Student: The target is the hemerythrin-like metal-binding protein from Sulfurimonas gotlandica.

Target sequence: MDDTHSEFLELLAKIKVCEDADFLPLFKKIIEHTRGHFSLEEGIMEKYNFNEAQVHIDEHKRLLGEMEYFYTNALKLPVFGESYIKYYAYDKFKDHIVTLDTQLATYLKDNNISI

Starting binder: SRERERRRRLLRKLVKELLPLYRPTLRRLRERAAAAAEEGEDEEEAEEELAERIEILRDIMLNIVRYFARVYGVDYEEFKREIERAMAEVEAAQ

The two are predicted to dock like this:
């Protein structure tokens, strides 16, 4: 879980300084990495019967749908996509990751589960 | 009513959240148009292209407003009016 967070932040750092031709491919990579990360977390929540799992699954769907919707609009005007990444996405996804990971980690510890 | 006041607070929060997408994008579009004019493009053509891209940006913002209105349960027409007002203020300030 910590390794996938580091990869996400590295992708965000890359896309902020990338050449124009690399921007949309990197944005797409960020979406796919987020999808994989959420899928991993959902698997852990299901395996260990996390009591807030459905709330987080619903939040995952909302955030991923939002990111995909912004990507679709960035196809129309790439400079808009750059603004989304630089001034919107970083803090939003960082806050979500911190919140979910804290709740899940606390649950696993309270139930003596090691992963 | 309390529900009406809560909806208004949510609307103001959403406007504040989305406006940072508009301001830097508009600035970047204007900078690119100025750079193109300096590189020997016709100034009238550069301004026409800028106007076209600002219209695309406004359409993007309204698409996002429509999406957020649906997701957060705020009135679309009210949200649209507030965003258009905020965008006009940014345009005048730049």
């Amino acid at each position: 879980m910590d390794d996938t967070h580091s990869e996400f932040l590295e992708l965000l750092a890359k896309i902020k300084v990338c050449e124009d031709a690399d921007f949309l491919p990197l944005f797409k990579k960020i979406i796919e990495h987020t999808r994989g990360h959420f899928s991993l977390e959902e698997g852990i929540m299901e395996k260990y019967n996390f009591n807030e799992a459905q709330v987080h699954i619903d939040e995952h769907k909302r955030l991923l749908g939002e990111m995909e919707y912004f990507y679709t609009n960035a196809l129309k005007l790439p400079v808009f996509g750059e603004s989304y990444i630089k001034y919107y996405a970083y803090d939003k996804f960082k806050d979500h990751i911190v919140t979910l990971d804290t709740q899940l980690a606390t649950y696993l510890k309270d139930n003596n589960i090691s992963i | 009513s309390r529900e009406r006041e809560r909806r208004r607070r949510l609307l103001r929060k959403l406007v504040k959240e989305l406006l940072p997408l508009y301001r830097p994008t508009l600035r970047r579009l204007r900078e690119r148009a100025a750079a193109a004019a300096e590189e020997g493009e016709d100034e009238e053509e550069a301004e026409e292209e800028l106007a076209e891209r600002i219209e695309i940006l406004r359409d993007i913002m309204l698409n996002i407003v429509r999406y957020f209105a649906r997701v957060y349960g705020v009135d679309y027409e009210e949200f649209k009016r507030e965003i258009e007002r905020a965008m006009a203020e940014v345009e005048a300030a730049q």

Tutor: All structures and binding effects here are computed predictions, and experiments might show otherwise.

Student: The first round is E17F. Binder Glu17 forms a salt bridge with target Lys92. What happens?

Tutor: The variant is predicted to bind more weakly. Phe17 lies against target Phe70 and Tyr88, but the bridge is gone. A polar side chain may suit the lysine's surroundings better.

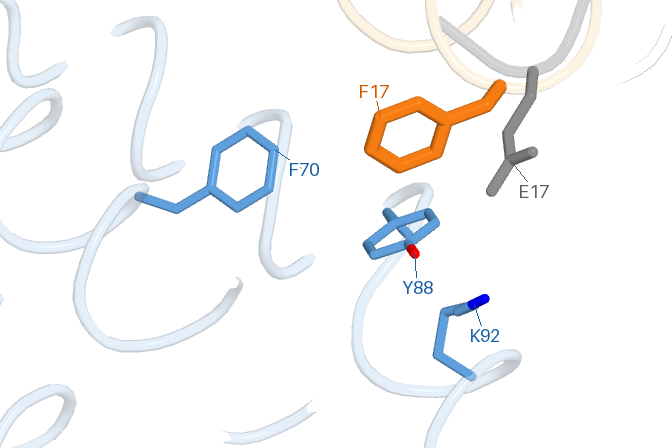
E17F near target Phe70, Tyr88 and Lys92, with the old side chain gray, the new one orange and target residues blue. In every panel, a dashed line is a polar contact in that particular model; the discussion ignores those that don't recur across predictions.

Student: What about E17F with L18A, L21M and R53Q? Leu21 nestles among target Phe70, Phe80, Tyr84 and Tyr88, while Leu18 grazes target Tyr88 and Arg53 grazes target Leu77.

Tutor: The predicted effect is negative. Gln53 meets target Leu77, but Ala18 and Met21 miss target Tyr88, and the bridge is again absent. Poorer aromatic packing may contribute.

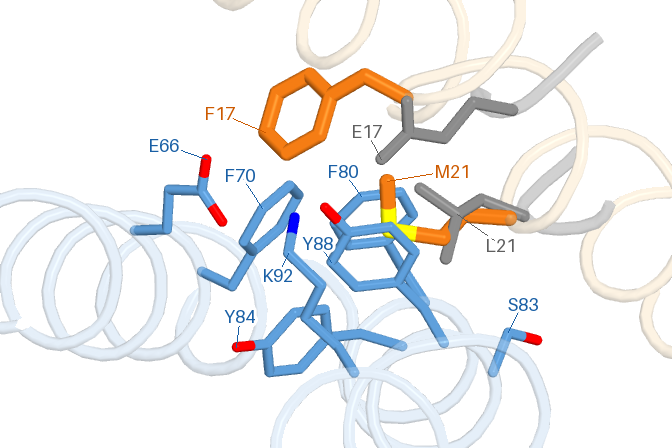
L21M and E17F with target Phe70, Phe80, Tyr84, Tyr88 and Lys92.

Student: And L29G, where the leucine rests on target Leu77?

Tutor: Predicted binding is far weaker, with no reliable bound arrangement. Glycine removes a hydrophobic side chain and probably loosens the binder's first helix.

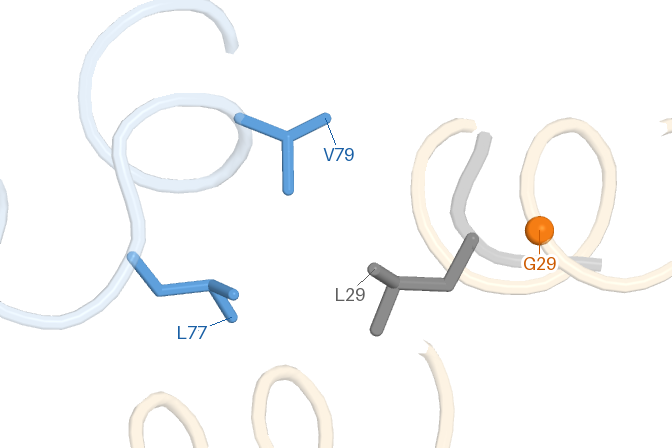
L29G overlaid on the parent's pose, near target Leu77 and Val79.

Student: Next come E17D, P20L, R53Y and I60Y. Pro20 brushes target Tyr87, and Ile60 contacts target Asn73, Lys76, Leu77 and Phe80.

Tutor: The predicted effect is strongly negative, and the binder cannot be placed confidently. Tyrosine may be too bulky at position 60, though no substitution is isolated.

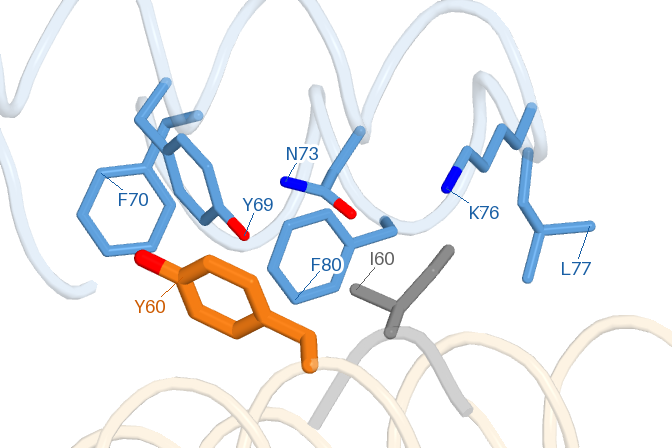
I60Y overlaid on the parent's pose, near target Asn73, Lys76, Leu77 and Phe80.

Student: How about E17L, R28F, I64G and Y67N? Arg28 touches target Val79 and pairs with its Glu82. Ile64 meets target Tyr69, Phe70 and Phe80, and Tyr67 meets target Glu66 and Tyr69.

Tutor: This is predicted to bind far more weakly, with no dependable contacts. Shrinking binder residues 64 and 67 plausibly strips packing from the second helix.

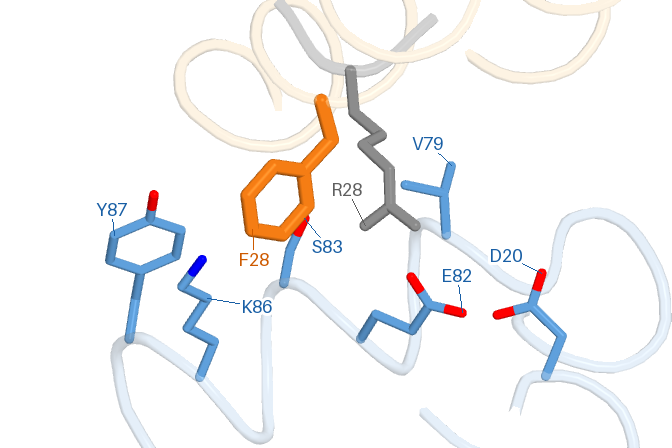
R28F with target Val79, Glu82 and Ser83.

Student: And T25I with I56Q? Thr25 hydrogen-bonds to target Ser83 and touches its Val79 and Phe80. Ile56 leans on target Leu77.

Tutor: Predicted binding is much weaker, and the placement uncertain. Losing a hydroxyl, making a hydrophobic contact polar, or both could be responsible.

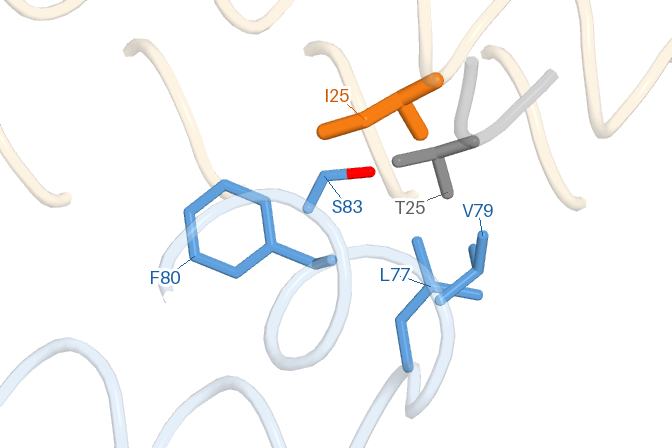
T25I with target Val79, Phe80 and Ser83.

Student: What of L29V, R53I, I60V and I64P? The first three positions border target Leu77, and Ile64 faces the target's aromatic rings.

Tutor: The predicted effect is strongly negative, and no convincing complex emerges. Proline likely disrupts the second helix, and the smaller valines may leave gaps.

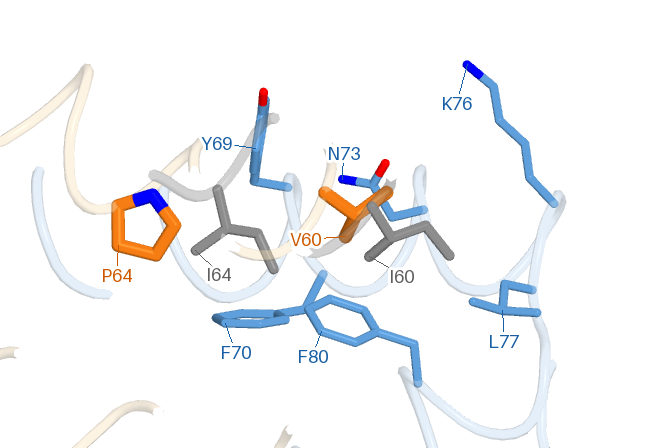
I60V and I64P with target Tyr69, Phe70, Leu77 and Phe80.

Student: What does V65A do? Binder Val65 has no lasting target contact.

Tutor: It is predicted to bind more tightly and becomes the parent. Ala65 also stays off the target, but binder Tyr72 gains a hydrogen bond to target Glu66, while binder Ile64 leaves target Phe80. Alanine favors helices, so the benefit may be indirect.

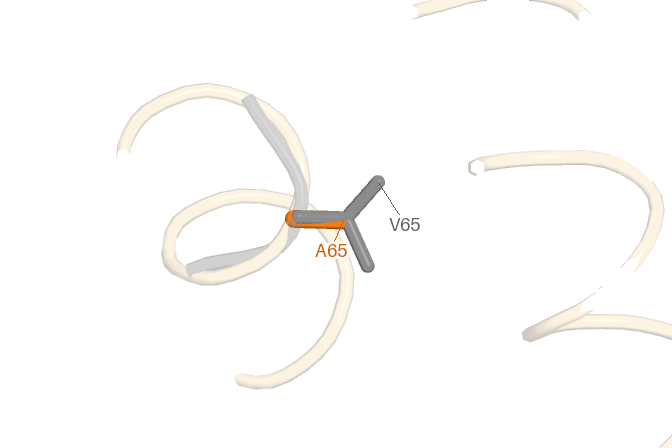
V65A, with no target residue close enough to draw.

Student: Then R53Q and I64T? In this parent, Arg53 rests on target Leu77, and Ile64 on target Tyr69 and Phe70.

Tutor: The predicted effect is positive, and both carry forward. Those contacts persist, and Thr64 adds hydrogen bonding to target Tyr69. Its hydroxyl may explain the gain, though Gln53 could contribute.

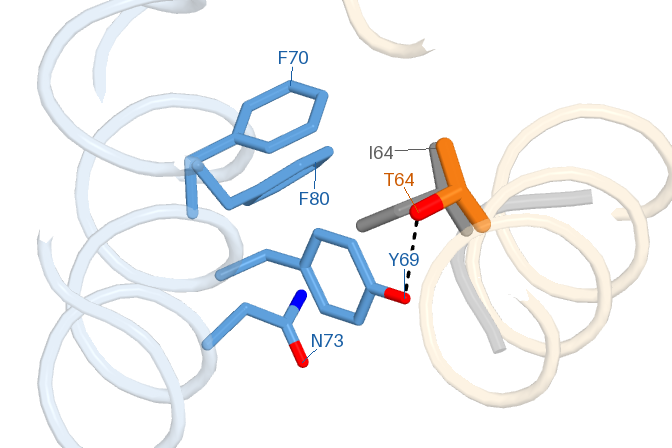
I64T with target Tyr69, Phe70, Asn73 and Phe80.

Student: Now L21F, N63Y, F68Y and V71P. Leu21 contacts target Phe70, Phe80 and Tyr84, and Asn63's backbone bonds to target Tyr69. Phe68 meets target Glu66, Phe70 and Tyr88, and Val71 meets target Arg62.

Tutor: The variant is predicted to bind far more weakly. The binder shifts: Phe21 and Tyr63 still reach target rings, but Tyr68 only skims the surface and Pro71 loses contact. Added bulk and a helix-breaking proline are plausible causes.

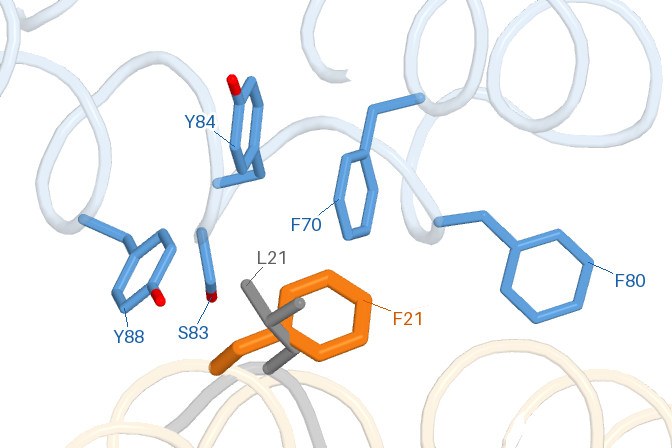
L21F with target Phe70, Phe80, Ser83 and Tyr84.

Student: What about L21I, P24G, I60L and N63G? Positions 21 and 63 start as before. Pro24 lies on target Tyr87, and Ile60 on target Asn73, Leu77 and Phe80.

Tutor: This design is predicted to bind more tightly and becomes the parent. Ile21 keeps leucine's partners and adds target Ser83 and Tyr88. Leu60 and Gly63 preserve the earlier contacts, while Gly24 touches only lightly. Isoleucine may fit the aromatic patch better, but the credit belongs to the set.

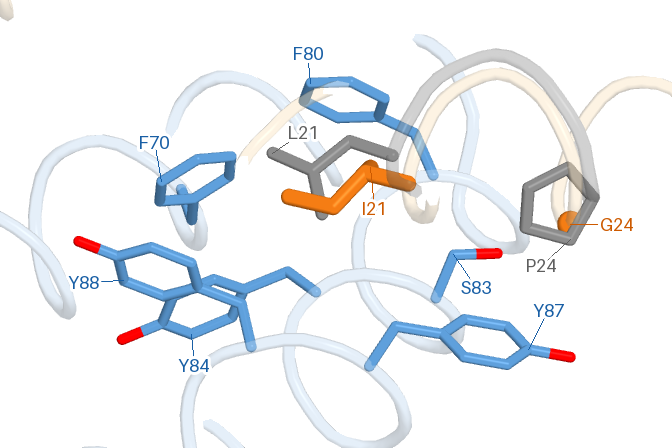
L21I and P24G with target Phe70, Phe80, Ser83, Tyr84, Tyr87 and Tyr88.

Student: Next are E17I, R32N, L57V and F68I. Glu17 and Arg32 pair with target Lys92 and Asp20, respectively. Leu57 touches target Phe80, and Phe68 touches target Glu66, Phe70 and Tyr88.

Tutor: The predicted effect is negative. Val57 keeps its contact, but both salt bridges vanish and Ile68 merely grazes target Glu66. Losing the ring's packing may matter.

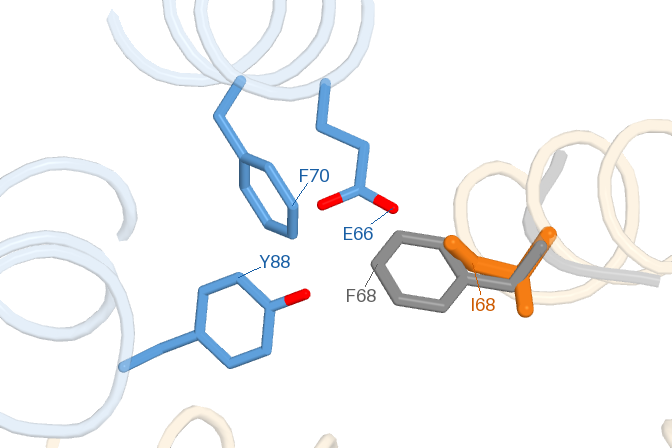
F68I with target Glu66, Phe70 and Tyr88.

Student: And T25S, R32M, E52A and A69S? Thr25 contacts target Val79, Phe80 and Ser83, and Arg32 pairs with target Asp20. The others lack stable contacts.

Tutor: Predicted binding is essentially unchanged, so the parent stays. Ser25 loses packing but still hydrogen-bonds to target Ser83, and Met32 gives up the bridge. This suggests the hydroxyl matters more than threonine's methyl or that charge pair.

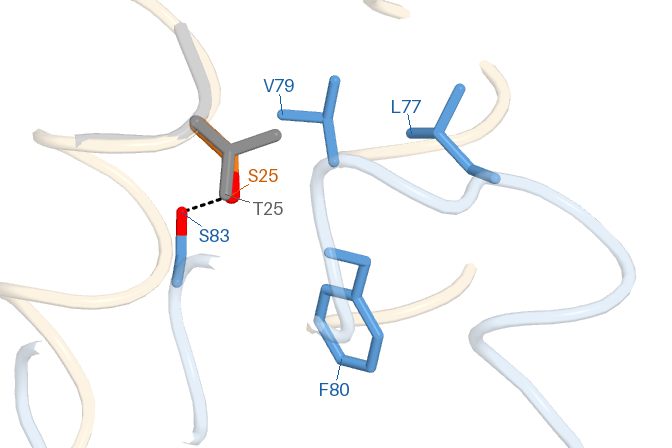
T25S with target Val79, Phe80 and Ser83.

Student: What about I21N alone? Ile21 sits against target Phe70, Phe80, Ser83, Tyr84 and Tyr88.

Tutor: It is predicted to bind more weakly. Asn21 loses target Phe70 and Tyr88, and a polar amide is probably costly to bury among these rings.

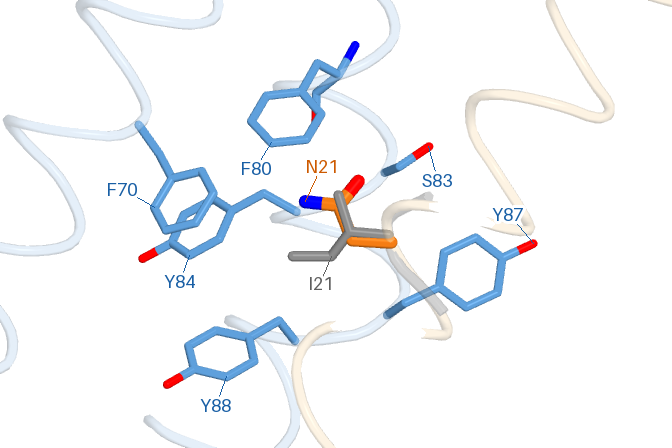
I21N with target Phe70, Phe80, Tyr84 and Tyr88.

Student: And Y67H with F68I? Tyr67 bonds to the backbone of target Gly65 and lies on its Glu66 and Tyr69. Phe68 spans target Glu66, Phe70 and Tyr88.

Tutor: The predicted effect is strongly negative. His67 retains only target Tyr69, and Ile68 makes glancing contacts. The smaller side chains apparently cannot cover this surface.

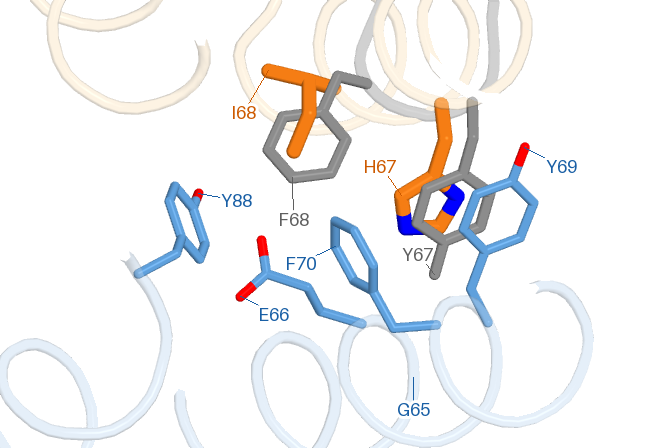
Y67H and F68I with target Gly65, Glu66, Tyr69, Phe70 and Tyr88.

Student: How do E17Q, R28Y, L60T and M61Q fare? Glu17 and Arg28 pair with target Lys92 and Glu82. Leu60 contacts target Asn73, Leu77 and Phe80, and binder Met61 brushes that phenylalanine.

Tutor: The predicted effect is about neutral, and the parent is kept. Both bridges go, but Gln17 stays on target Tyr88 and Tyr28 meets target Val79. Gln61 changes little. Thr60 loses target Leu77, which binder Leu57 picks up, so new packing may offset the losses.

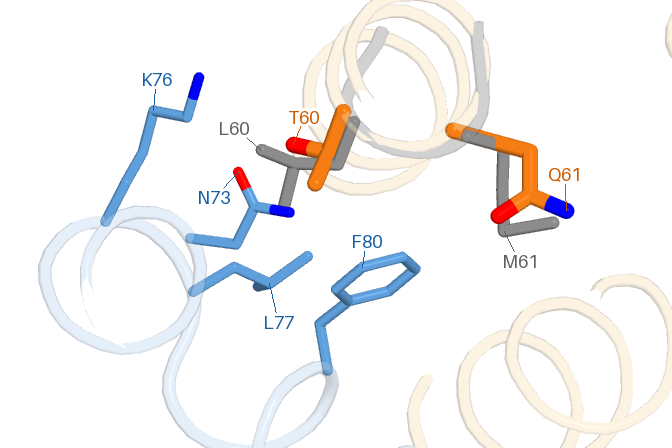
L60T and M61Q with target Asn73, Leu77 and Phe80.

Student: Then T25Q, R27Y, R32Y and Y67F? The old residues bond to target Ser83, Tyr87, Asp20 and Gly65, respectively.

Tutor: Predicted binding is far weaker. Gln25 keeps its backbone bond to target Ser83, but its side chain bonds to the backbone of target Phe80 instead. Tyr27 and Tyr32 hardly engage, and Phe67 packs without a hydrogen bond. The lost hydroxyls at 25 and 67 may contribute.

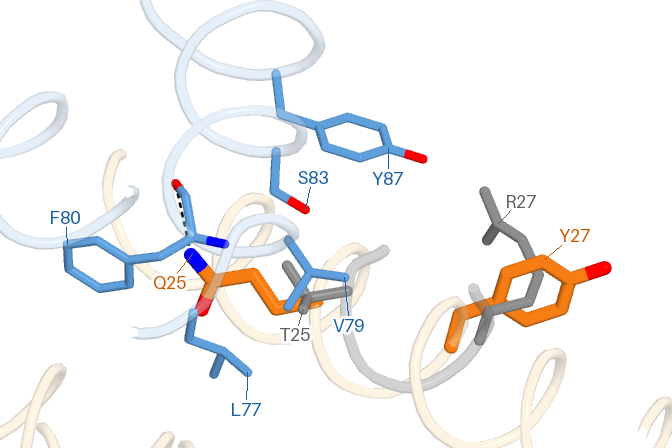
T25Q and R27Y with target Val79, Phe80, Ser83 and Tyr87.

Student: And Y67I with F68V, replacing the rings that cover target Gly65, Glu66, Tyr69, Phe70 and Tyr88?

Tutor: This variant is predicted to bind much more weakly. Ile67 touches target Gly65 and Tyr69 without hydrogen bonding, and Val68 reaches only target Glu66. Hydrophobicity alone seems insufficient here.

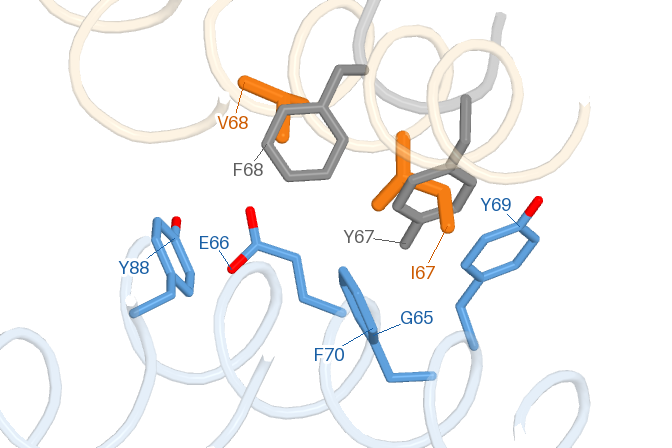
Y67I and F68V with target Gly65, Glu66, Tyr69, Phe70 and Tyr88.

Student: Which design is best overall?

Tutor: The one carrying L21I, P24G, R53Q, I60L, N63G, I64T and V65A. It is predicted to bind far more tightly than the start, with a confidently modelled interface.

Final binder: SRERERRRRLLRKLVKELLPIYRGTLRRLRERAAAAAEEGEDEEEAEEELAEQIEILRDLMLGTARYFARVYGVDYEEFKREIERAMAEVEAAQ

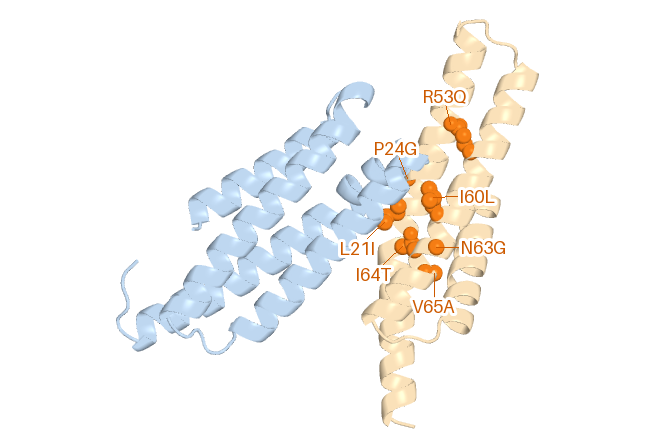
The final complex, with the target pale blue, the binder pale orange and side chains that differ from the start as orange spheres.

Student: So what does this target want from a binder?

Tutor: The predictions favor a branched hydrophobic residue at binder position 21, against target Phe70, Phe80, Tyr84 and Tyr88, and a small hydroxyl side chain at 25 for target Ser83. They favor leucines at 29 and 60 around target Leu77, threonine at 64 beside target Tyr69, and alanine at 65. Binder Tyr67 and Phe68 appear to supply needed aromatic coverage, with a hydrogen bond to target Gly65. The salt bridges look more negotiable, although position 17 seems to prefer a polar residue.

They disfavor glycine at 29, asparagine at 21, smaller replacements at 67 and 68, and prolines in the second helix. Most substitutions come in groups, so the single-position lessons are firmest at 17, 21, 29 and 65.